Engineer: The target is a putative phage-related protein from Bacteria, and the sequence shown may be one domain of it.
Target sequence: MKLITFHPKALAFIRDQSPTLKREIGEALRDLQKGISIGLPLSRPMPSVAAGAFELRVRSATTTARVFYFIKLADTILVFHGFQKKTQKTPAHKLALGQRRLQEMVDGIG
Starting nanobody sequence, numbered like the target straight along the chain: EVQLVESGGGLVQPGGSLRLSCAASGRIDGINFMGWYRQAPGKGRELVAGILVKGGVTGYADSVKGRFTISRDNAKNTLYLQMNSLRPEDTAVYYCAFFRVLRRSGKLPVKEYWGQGTLVTVSS

Folding the sequences together gives this model.
Amino acid sequence: MKLITFHPKALAFIRDQSPTLKREIGEALRDLQKGISIGLPLSRPMPSVAAGAFELRVRSATTTARVFYFIKLADTILVFHGFQKKTQKTPAHKLALGQRRLQEMVDGIG
Amino acid sequence: EVQLVESGGGLVQPGGSLRLSCAASGRIDGINFMGWYRQAPGKGRELVAGILVKGGVTGYADSVKGRFTISRDNAKNTLYLQMNSLRPEDTAVYYCAFFRVLRRSGKLPVKEYWGQGTLVTVSS
């Protein structure tokens, strides 16, 4: 079972989600910890952020929660970013924030 | 470069204890993850215990929770695994591993360093 840890902002985001979204995000992360493969459409690679970075896409009736995670550090899962796609912000802006938050976790844990 | 040397393995009876050590040499600043892995005959290598270095977050395989403790010496380049209440199914070669995230490419490639392993045999 893989070790999982959270950037503080990613954890705050997940904690703010509805009970249904929290449950589905949690189930997906637990599957990842067990080594269960998650692919499209639930998860997609994010190579522009980092090799080994991925995006979970968990839907509700009104929004889609996006949760970024990184799996290339040993048997760990670094959950480093989260946001809802109900704004019209550009993907480049969200990618840049994700890159920064992953770097913050890497700097903070190593 | 980082070089890892494990020690402390041996033959022990069920219920016994062993303490594994992993001495690291070389440039260890910037290591992000330190862990103990094991490989039993005919099985794949599995994580036993790990630590995320700067956050101090530890994790354990379910099969060893409550029996094994990972720790490190902050003043030394040494990682430890205290193994208590040993069982025959704990018999394996135990490996120390350090992982470093490299920042040269901006894509965060990961470098792995592995020891040569130390054998633990739990048998009456």

Analyst: Every structure and every binding effect discussed here is computed; none has been measured in a laboratory.

Engineer: The starting design is the current lead. The first mutant is p.Leu52Arg/p.Val110Leu. Leu52, in CDR2, lies against the target's Leu3, Thr5 and Thr76; Val110, in CDR3, rests on Lys72 and Leu73. Is this variant predicted to be the better binder?

Analyst: No, predicted far worse. The model settles on no reliable placement, so no new contacts can be read. Arginine brings a positive charge to a spot where leucine offers a greasy surface, which may be part of the problem, but the two substitutions can't be separated. The lead stays.

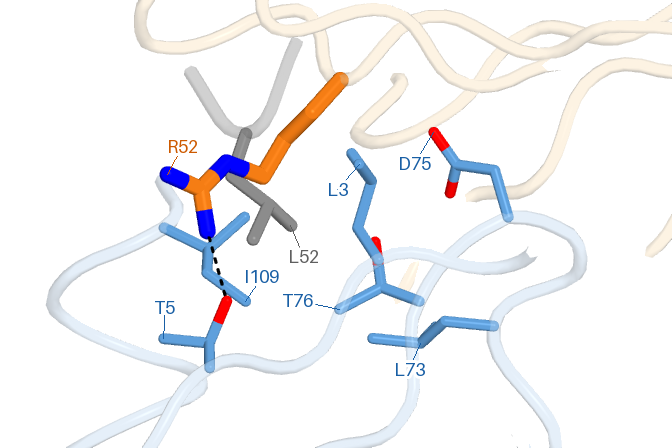
Close-up of p.Leu52Arg near target residues Leu3, Thr5, Leu73 and Thr76, with the old side chain gray, the new one orange and the target's residues blue. Only one of the repeated predictions is pictured each time, with dashes for its possible hydrogen bonds; a bond that most other predictions lack is treated as absent in the text.

Engineer: Next is p.Ile31Phe/p.Phe33Tyr/p.Val57Ile/p.Val110Thr. In CDR1, Ile31 has no steady contact, while Phe33 covers the target's Leu73, Ala74 and Thr76. Val57, in CDR2, lightly meets Leu3 and Thr5, and Val110 still rests on Lys72 and Leu73. How would this change the binder's engagement with the target?

Analyst: It is predicted to weaken engagement severely. Again the model gives no dependable pose. Tyrosine and threonine both put a polar hydroxyl where nonpolar side chains meet Leu73, a possible cause, though four changes arrive together. The lead is unchanged.

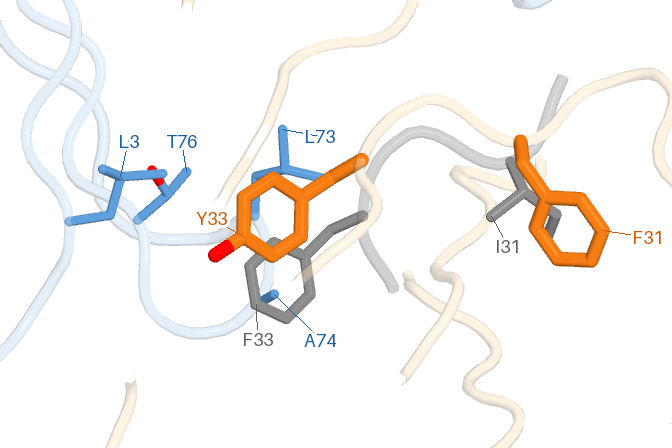
Close-up of p.Phe33Tyr and p.Ile31Phe near target residues Leu3, Leu73, Ala74 and Thr76.

Engineer: Now a CDR3 mutant, p.Val101Leu/p.Gly106Asn/p.Leu108Tyr/p.Pro109Glu. Val101 lies on the target's Val106, Gly106 brushes Val49, Leu108 meets Leu102, and Pro109 has no steady contact. For binding to the target, is this an upgrade or a downgrade?

Analyst: An upgrade, by prediction. Leu101 reaches Phe70 as well as Val106. Tyr108 covers Ala50, Phe70, Leu102 and Val106, and its backbone hydrogen-bonds to Lys72. Asn106 lightly meets the loop from Pro47 to Ala51, and Glu109 still touches nothing steadily. Nearby, the binder's Arg103 gains a hydrogen bond to Gln103, while Val110 loses its firm contact with Leu73. Larger side chains at 101 and 108 probably cover more nonpolar surface, but the four share the credit. All four carry forward in the new lead.

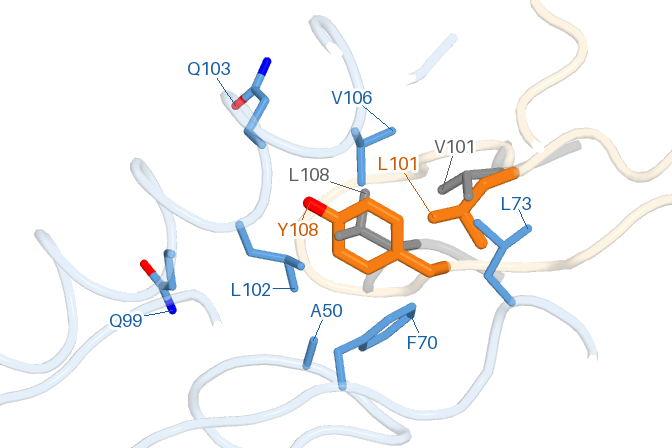
Close-up of p.Leu108Tyr and p.Val101Leu near target residues Ala50, Phe70, Leu102 and Val106.

Engineer: On that lead, take p.Leu52Asn/p.Val110Pro. Leu52 now lies against the target's Leu3, Thr5 and Ile109, and Val110 makes only light contact with Lys72 and Leu73. Is this the better binder in the predictions?

Analyst: No, predicted far worse, with no pose to trust. Asparagine is polar and poorly suited to replace leucine's nonpolar contact, a likely factor, but proline changes at the same time. The lead stays.

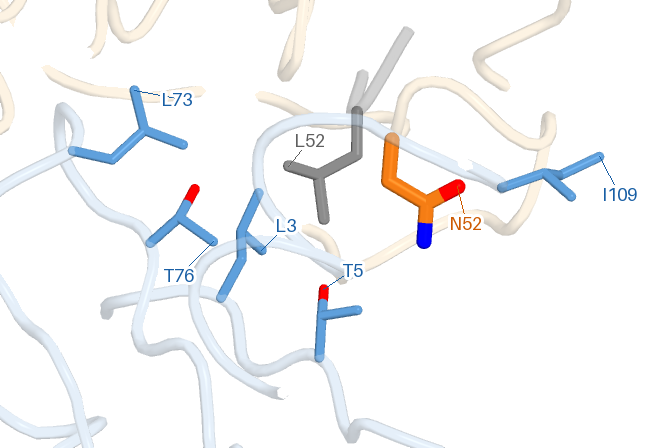
Close-up of p.Leu52Asn near target residues Leu3, Thr5, Thr76 and Ile109.

Engineer: A single substitution follows, p.Phe33Val. Phe33 spans the target's Leu3, Leu73, Ala74 and Thr76. How would valine change engagement?

Analyst: It is predicted to leave engagement about the same. Val33 keeps only Leu73. Elsewhere, Asn32's side chain gains a hydrogen bond to the backbone of Ile109, Tyr60 gains a backbone-to-backbone bond with Met1, and Val110 settles on Leu73. Those gains may offset the smaller side chain. The substitution is not carried forward.

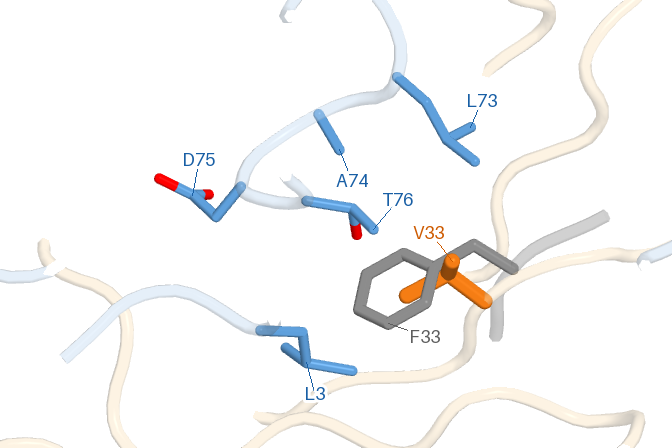
Close-up of p.Phe33Val near target residues Leu3, Leu73, Ala74 and Thr76.

Engineer: Then p.Leu52Asn/p.Gly56Asp/p.Val57Thr/p.Val110Pro. Leu52 touches the target's Leu3, Thr5 and Ile109; Gly56, also in CDR2, touches nothing steadily; Val57 grazes Leu3 and Thr5; Val110 grazes Lys72 and Leu73. Upgrade or downgrade?

Analyst: A downgrade, as predicted. Asn52 only grazes Leu3 and Thr5, and Asp56 remains without contact. Thr57 does sit on Leu3, Pro110 on Lys72, and the binder's Leu101 gains Leu73. Against that, Phe33 loses Ala74, and Lys54 loses both Ile109 and a hydrogen bond to the backbone of Gly110. The weaker nonpolar contact at 52 is a plausible contributor, not a proven one. The lead holds.

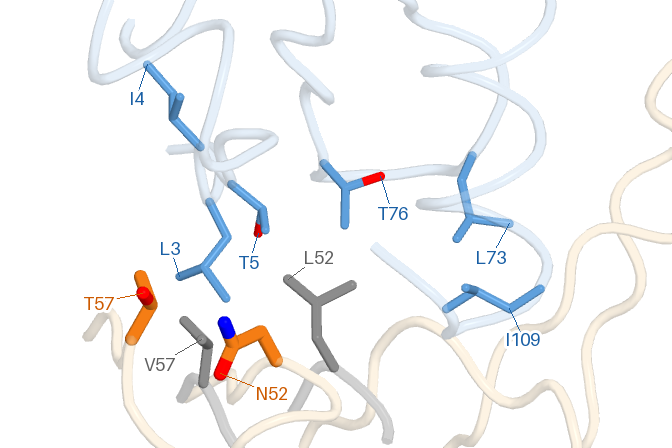
Close-up of p.Leu52Asn and p.Val57Thr near target residues Leu3, Ile4, Thr5 and Ile109.

Engineer: Consider p.Phe33Tyr/p.Leu52Glu/p.Gly59Tyr/p.Asn106Thr. Phe33 and Leu52 have the contacts already described for this lead. Gly59, in CDR2, lightly touches the target's Met1 and Leu3, and Asn106 lightly touches Pro47 through Ala51. Is this variant predicted to bind better?

Analyst: No, predicted far worse, and its pose is too uncertain to interpret. Glutamate places a negative charge where leucine makes nonpolar contact, which may hurt, but the other three changes can't be excluded. Nothing carries forward.

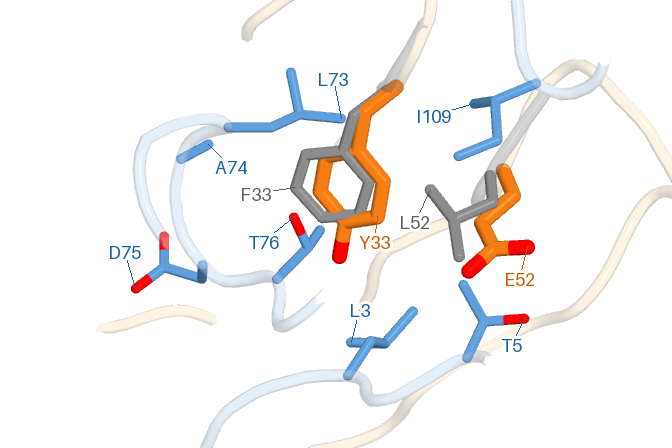
Close-up of p.Phe33Tyr and p.Leu52Glu, laid onto the earlier design's pose, near target residues Leu3, Thr5, Leu73 and Thr76.

Engineer: How would p.Phe33Leu/p.Leu101Ile change engagement? Phe33 spans the target's Leu3, Leu73, Ala74 and Thr76, and Leu101 lies on Phe70 and Val106.

Analyst: It is predicted to weaken it. Leu33 meets the same four residues, but only lightly. Ile101 keeps Val106 and gains Leu73 but gives up Phe70; Val110 also gains Leu73. Losing Phe70 may contribute. A smaller residue at 33 is not enough to explain the drop, since Val33 alone holds level. The lead stays.

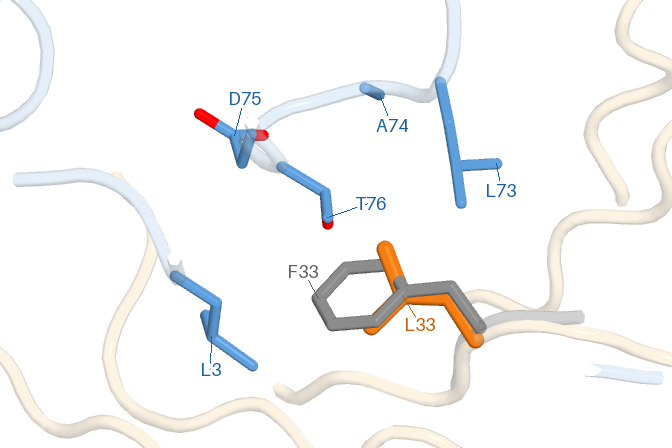
Close-up of p.Phe33Leu near target residues Leu3, Leu73, Ala74 and Thr76.

Engineer: Next, p.Gly50Ile/p.Val57Thr/p.Arg103Leu/p.Tyr108Met. In CDR2, Gly50 grazes the target's Leu3 and Val57 grazes Leu3 and Thr5. In CDR3, Arg103 lies on Gln103 and hydrogen-bonds to it, while Tyr108 covers Ala50, Phe70, Leu102 and Val106 and holds Lys72 through its backbone. An upgrade or a downgrade?

Analyst: A steep downgrade, by prediction, with no reliable pose. Leucine's side chain cannot replace arginine's hydrogen bond, one possible reason among four simultaneous changes. The lead is unchanged.

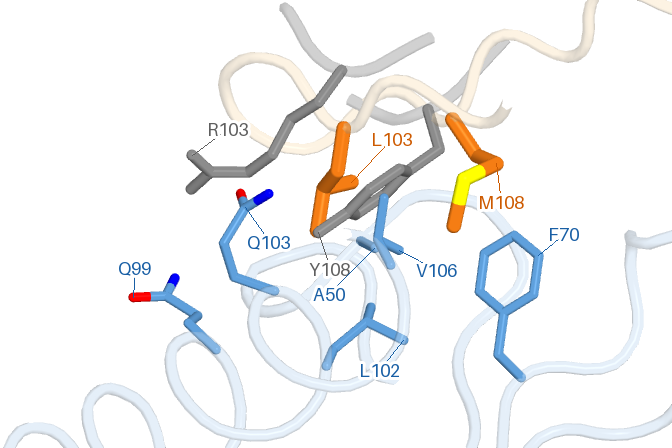
Close-up of p.Tyr108Met and p.Arg103Leu near target residues Ala50, Phe70, Leu102, Gln103 and Val106.

Engineer: Is p.Ile31Phe/p.Val110Ala the better binder in the predictions? Ile31 lightly meets the target's Ile109 and Gly110, and Val110 lightly meets Lys72 and Leu73.

Analyst: No, predicted comparable. Phe31 makes the same light contacts, Ala110 keeps only Lys72, and Leu101 gains Leu73. Both positions contribute little in this lead, so there may be little to lose. Neither change is kept.

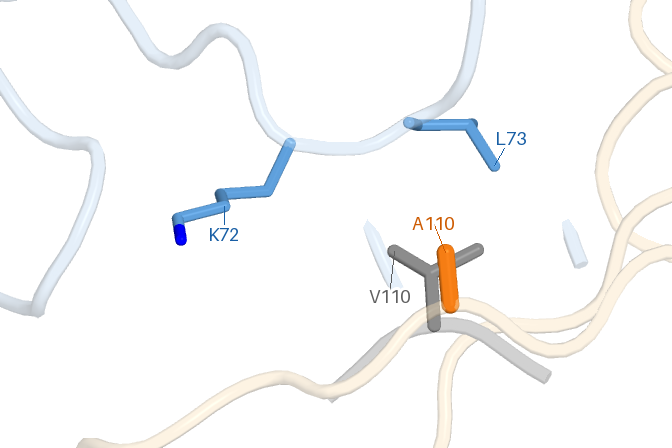
Close-up of p.Val110Ala near target residues Lys72 and Leu73.

Engineer: Now p.Leu52Asn by itself. Leu52 lies against the target's Leu3, Thr5 and Ile109. What happens to engagement?

Analyst: It is predicted to weaken drastically, and the model finds no convincing pose. With nothing else altered, the loss belongs to this substitution. The likeliest reading is that polar asparagine cannot supply leucine's nonpolar contact. The lead stays.

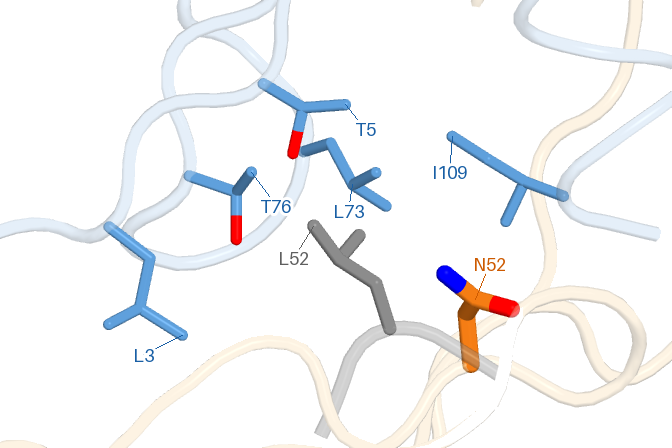
Close-up of p.Leu52Asn near target residues Leu3, Thr5, Leu73 and Ile109.

Engineer: Then p.Asn32His/p.Gly55Phe. Asn32, in CDR1, sits on the target's Leu73 and Ile109; Gly55, in CDR2, has no steady contact. Upgrade or downgrade?

Analyst: An upgrade, as predicted. His32 keeps both contacts, and its side chain adds a hydrogen bond to the backbone of Val106. Phe55 lies on Thr5 and Met105. Leu52 gains Thr76, while Lys54 exchanges its contacts at Gly108 and Gly110 for a hydrogen bond to the backbone of Glu104. A large aromatic group where glycine has no side chain probably helps, but histidine arrives with it. Both enter the new lead.

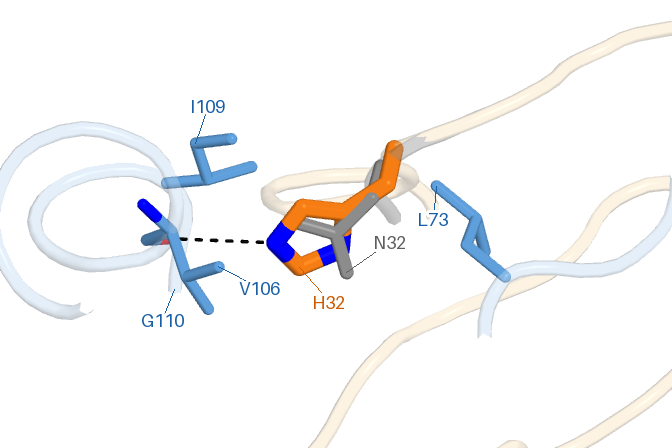
Close-up of p.Asn32His near target residues Leu73, Val106, Ile109 and Gly110.

Engineer: On this lead, is p.Thr58Ile predicted to be better? Thr58, in CDR2, only brushes the target's Leu3.

Analyst: Yes, predicted better. Ile58 itself still only brushes Leu3. Around it, Phe99 moves from Ala74 to Leu73, Arg103 lies on Asp107, and Val110 returns to Leu73, while His32 and Phe33 lose Leu73. A nonpolar side chain may suit the neighbourhood of Leu3, but the contacts don't clearly explain the gain. As the only change, it earns the credit and carries forward.

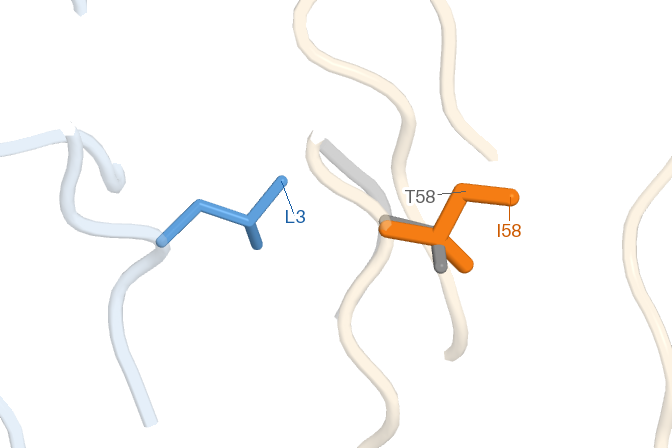
Close-up of p.Thr58Ile near target residue Leu3.

Engineer: How would p.Phe55Met/p.Tyr108Phe change engagement with the target? Phe55 lies on Thr5 and Met105; Tyr108 covers Ala50, Phe70, Leu102 and Val106, with its backbone bonded to Lys72.

Analyst: It is predicted to weaken it severely. Met55 keeps Met105 but not Thr5. Phe108 keeps Ala50 and Leu102, adds Gln103, and loses Phe70, Val106 and the backbone bond. Arg103 loses its salt bridge with Asp107, and Tyr37 its packing against Asp75. Phe33 gains Leu73 and Ala74, and Lys54 gains Asp107. The lost charge pairing may weigh most, though the predictions don't isolate it. The lead stays.

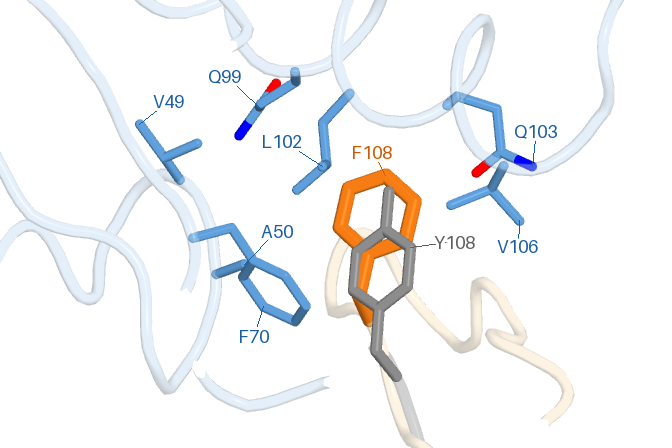
Close-up of p.Tyr108Phe near target residues Ala50, Phe70, Leu102, Gln103 and Val106.

Engineer: Consider p.His32Asn/p.Phe99His/p.Tyr108Phe/p.Val110Asp. His32's side chain bonds to the backbone of the target's Val106, Phe99 in CDR3 lies on Leu73, Tyr108 is as just described, and Val110 rests on Lys72 and Leu73. Upgrade or downgrade?

Analyst: A downgrade in the predictions. Asn32 sits on Leu73 without the old hydrogen bond, and His99 shifts to Ala74. Phe108 keeps all four packing contacts but not the backbone bond to Lys72. Asp110's side chain bonds to the backbone of Ala74. Phe33 gains Ala74, and Lys54 gains Gly108. Arg103 gives up its salt bridge with Asp107 for a hydrogen bond to Gln103, and that lost charge pairing may again matter. No single change can be blamed, and the lead holds.

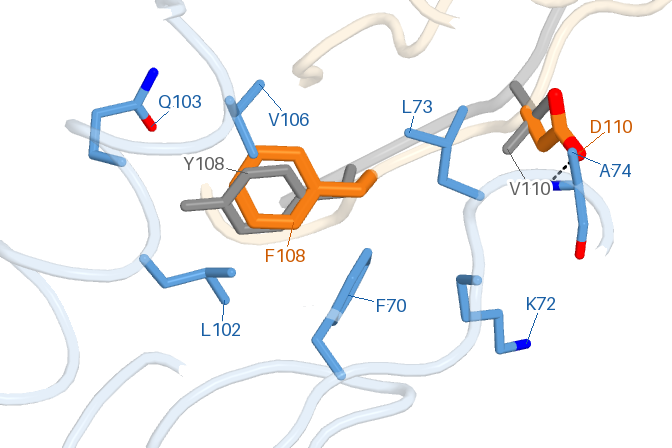
Close-up of p.Tyr108Phe and p.Val110Asp near target residues Phe70, Lys72, Ala74, Leu102 and Val106.

Engineer: Is p.Leu52Asn/p.Phe99His predicted to be better? Leu52 now lies against the target's Leu3, Thr5 and Thr76, and Phe99 against Leu73.

Analyst: No, predicted far worse, without a usable pose. Asparagine at 52 is also costly alone in the earlier lead, so its polarity is a reasonable suspect; histidine's share is unknown. The lead stays.

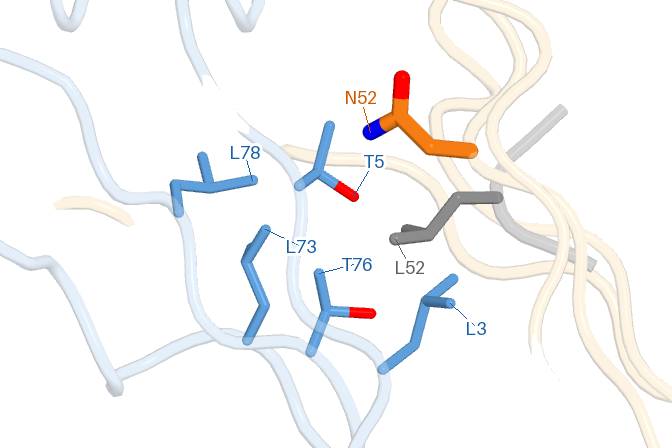
Close-up of p.Leu52Asn near target residues Leu3, Thr5, Leu73 and Thr76.

Engineer: What would p.Ile51Met/p.Leu52Ser/p.Ile58Val/p.Leu101Asp do to engagement? Ile51 and Ile58, both in CDR2, brush the target's Leu3. Leu52 has the contacts just given, and Leu101 lies on Phe70, Leu73 and Val106.

Analyst: It is predicted to weaken it drastically, with no trustworthy pose. Aspartate would set a charge among three nonpolar target residues, a likely handicap, but serine at 52 and the other two changes come with it. The lead is unchanged.

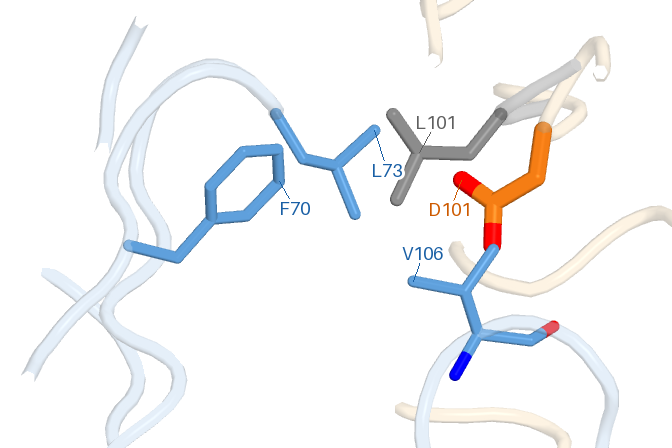
Close-up of p.Leu101Asp, laid onto the earlier design's pose, near target residues Phe70, Leu73 and Val106.

Engineer: Next, p.Leu52Arg/p.Ser105Arg/p.Tyr108Phe/p.Val110Pro. Ser105, in CDR3, brushes the target's Gln103; Leu52, Tyr108 and Val110 keep the contacts already given for this lead. Upgrade or downgrade?

Analyst: A large downgrade, by prediction, and no pose stands out. A charged arginine at 52 in place of a nonpolar side chain is a plausible cause, but the effects of the four can't be told apart. The lead stays.

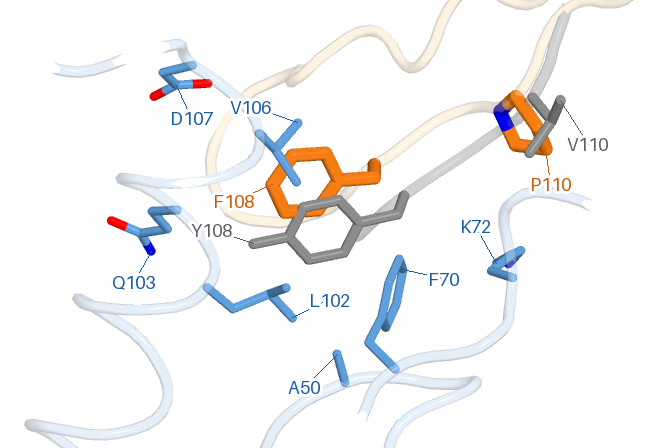
Close-up of p.Tyr108Phe and p.Val110Pro, laid onto the earlier design's pose, near target residues Ala50, Phe70, Lys72, Leu102 and Val106.

Engineer: And p.Leu52Met/p.Gly59Ala/p.Leu101Phe/p.Tyr108Ala? Gly59 brushes the target's Leu3; Leu52, Leu101 and Tyr108 hold their usual places. Is it the better binder in the predictions?

Analyst: No, predicted far worse, again with no dependable pose. Alanine is too small to cover what Tyr108 covers, which may matter, but three other changes accompany it. The lead stays.

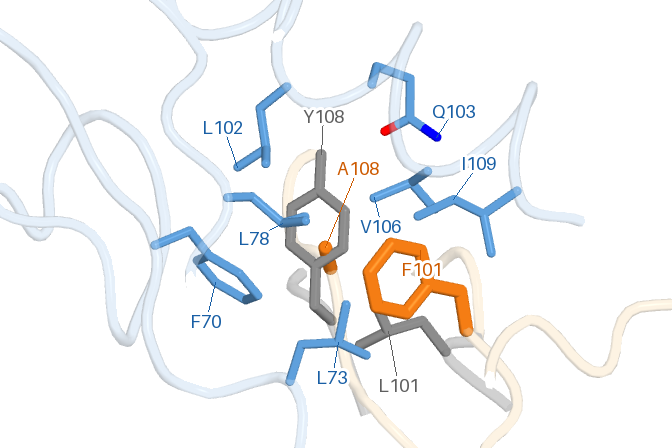
Close-up of p.Tyr108Ala and p.Leu101Phe near target residues Phe70, Leu73, Leu102 and Val106.

Engineer: Which design stands at the end?

Analyst: The one reached with p.Thr58Ile, which also carries p.Asn32His/p.Gly55Phe and p.Val101Leu/p.Gly106Asn/p.Leu108Tyr/p.Pro109Glu. It is predicted to be far better than the starting design.
Final nanobody sequence: EVQLVESGGGLVQPGGSLRLSCAASGRIDGIHFMGWYRQAPGKGRELVAGILVKFGVIGYADSVKGRFTISRDNAKNTLYLQMNSLRPEDTAVYYCAFFRLLRRSNKYEVKEYWGQGTLVTVSS

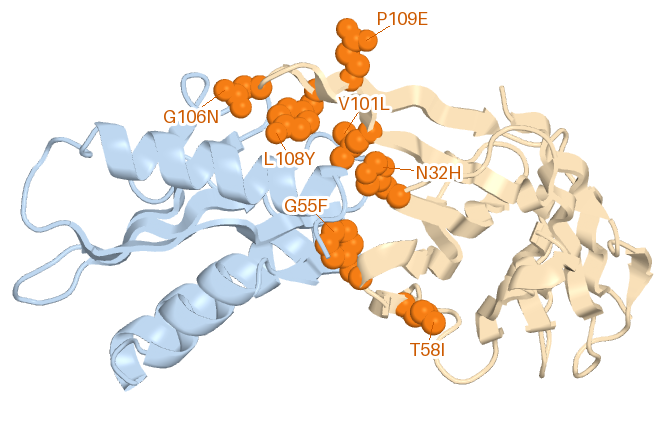
The whole final complex, with the target pale blue, the binder pale orange, and the side chains that differ from the start shown as orange spheres.

Engineer: What does this target want from a binder?

Analyst: The predictions favor nonpolar side chains over its greasy patches, with a few well-placed polar partners at the edges. Position 52 is the clearest case: keep leucine against Leu3, Thr5 and Thr76. Asparagine alone is very costly there, and arginine, glutamate, serine and methionine appear only in losing combinations. Isoleucine at 58 helps on its own.

In CDR3, leucine at 101 suits Phe70, Leu73 and Val106, and tyrosine at 108 suits Ala50, Phe70, Leu102 and Val106. Every replacement tried at either position loses, though always alongside other changes. Arg103 is worth keeping for its salt bridge with Asp107; its one replacement, leucine, is also untested alone. Phe99 on Leu73 deserves the same caution.

Phenylalanine at 55, over Thr5 and Met105, and histidine at 32, bonded to the backbone of Val106, are favored as a pair. Position 33 is more forgiving: valine holds level, while tyrosine and leucine appear only in losing mixtures. Position 110 tolerates alanine when Ile31 becomes phenylalanine, but its other replacements come only in losing sets. Above all, avoid polar or charged side chains at 52, and be wary of a charge at 101.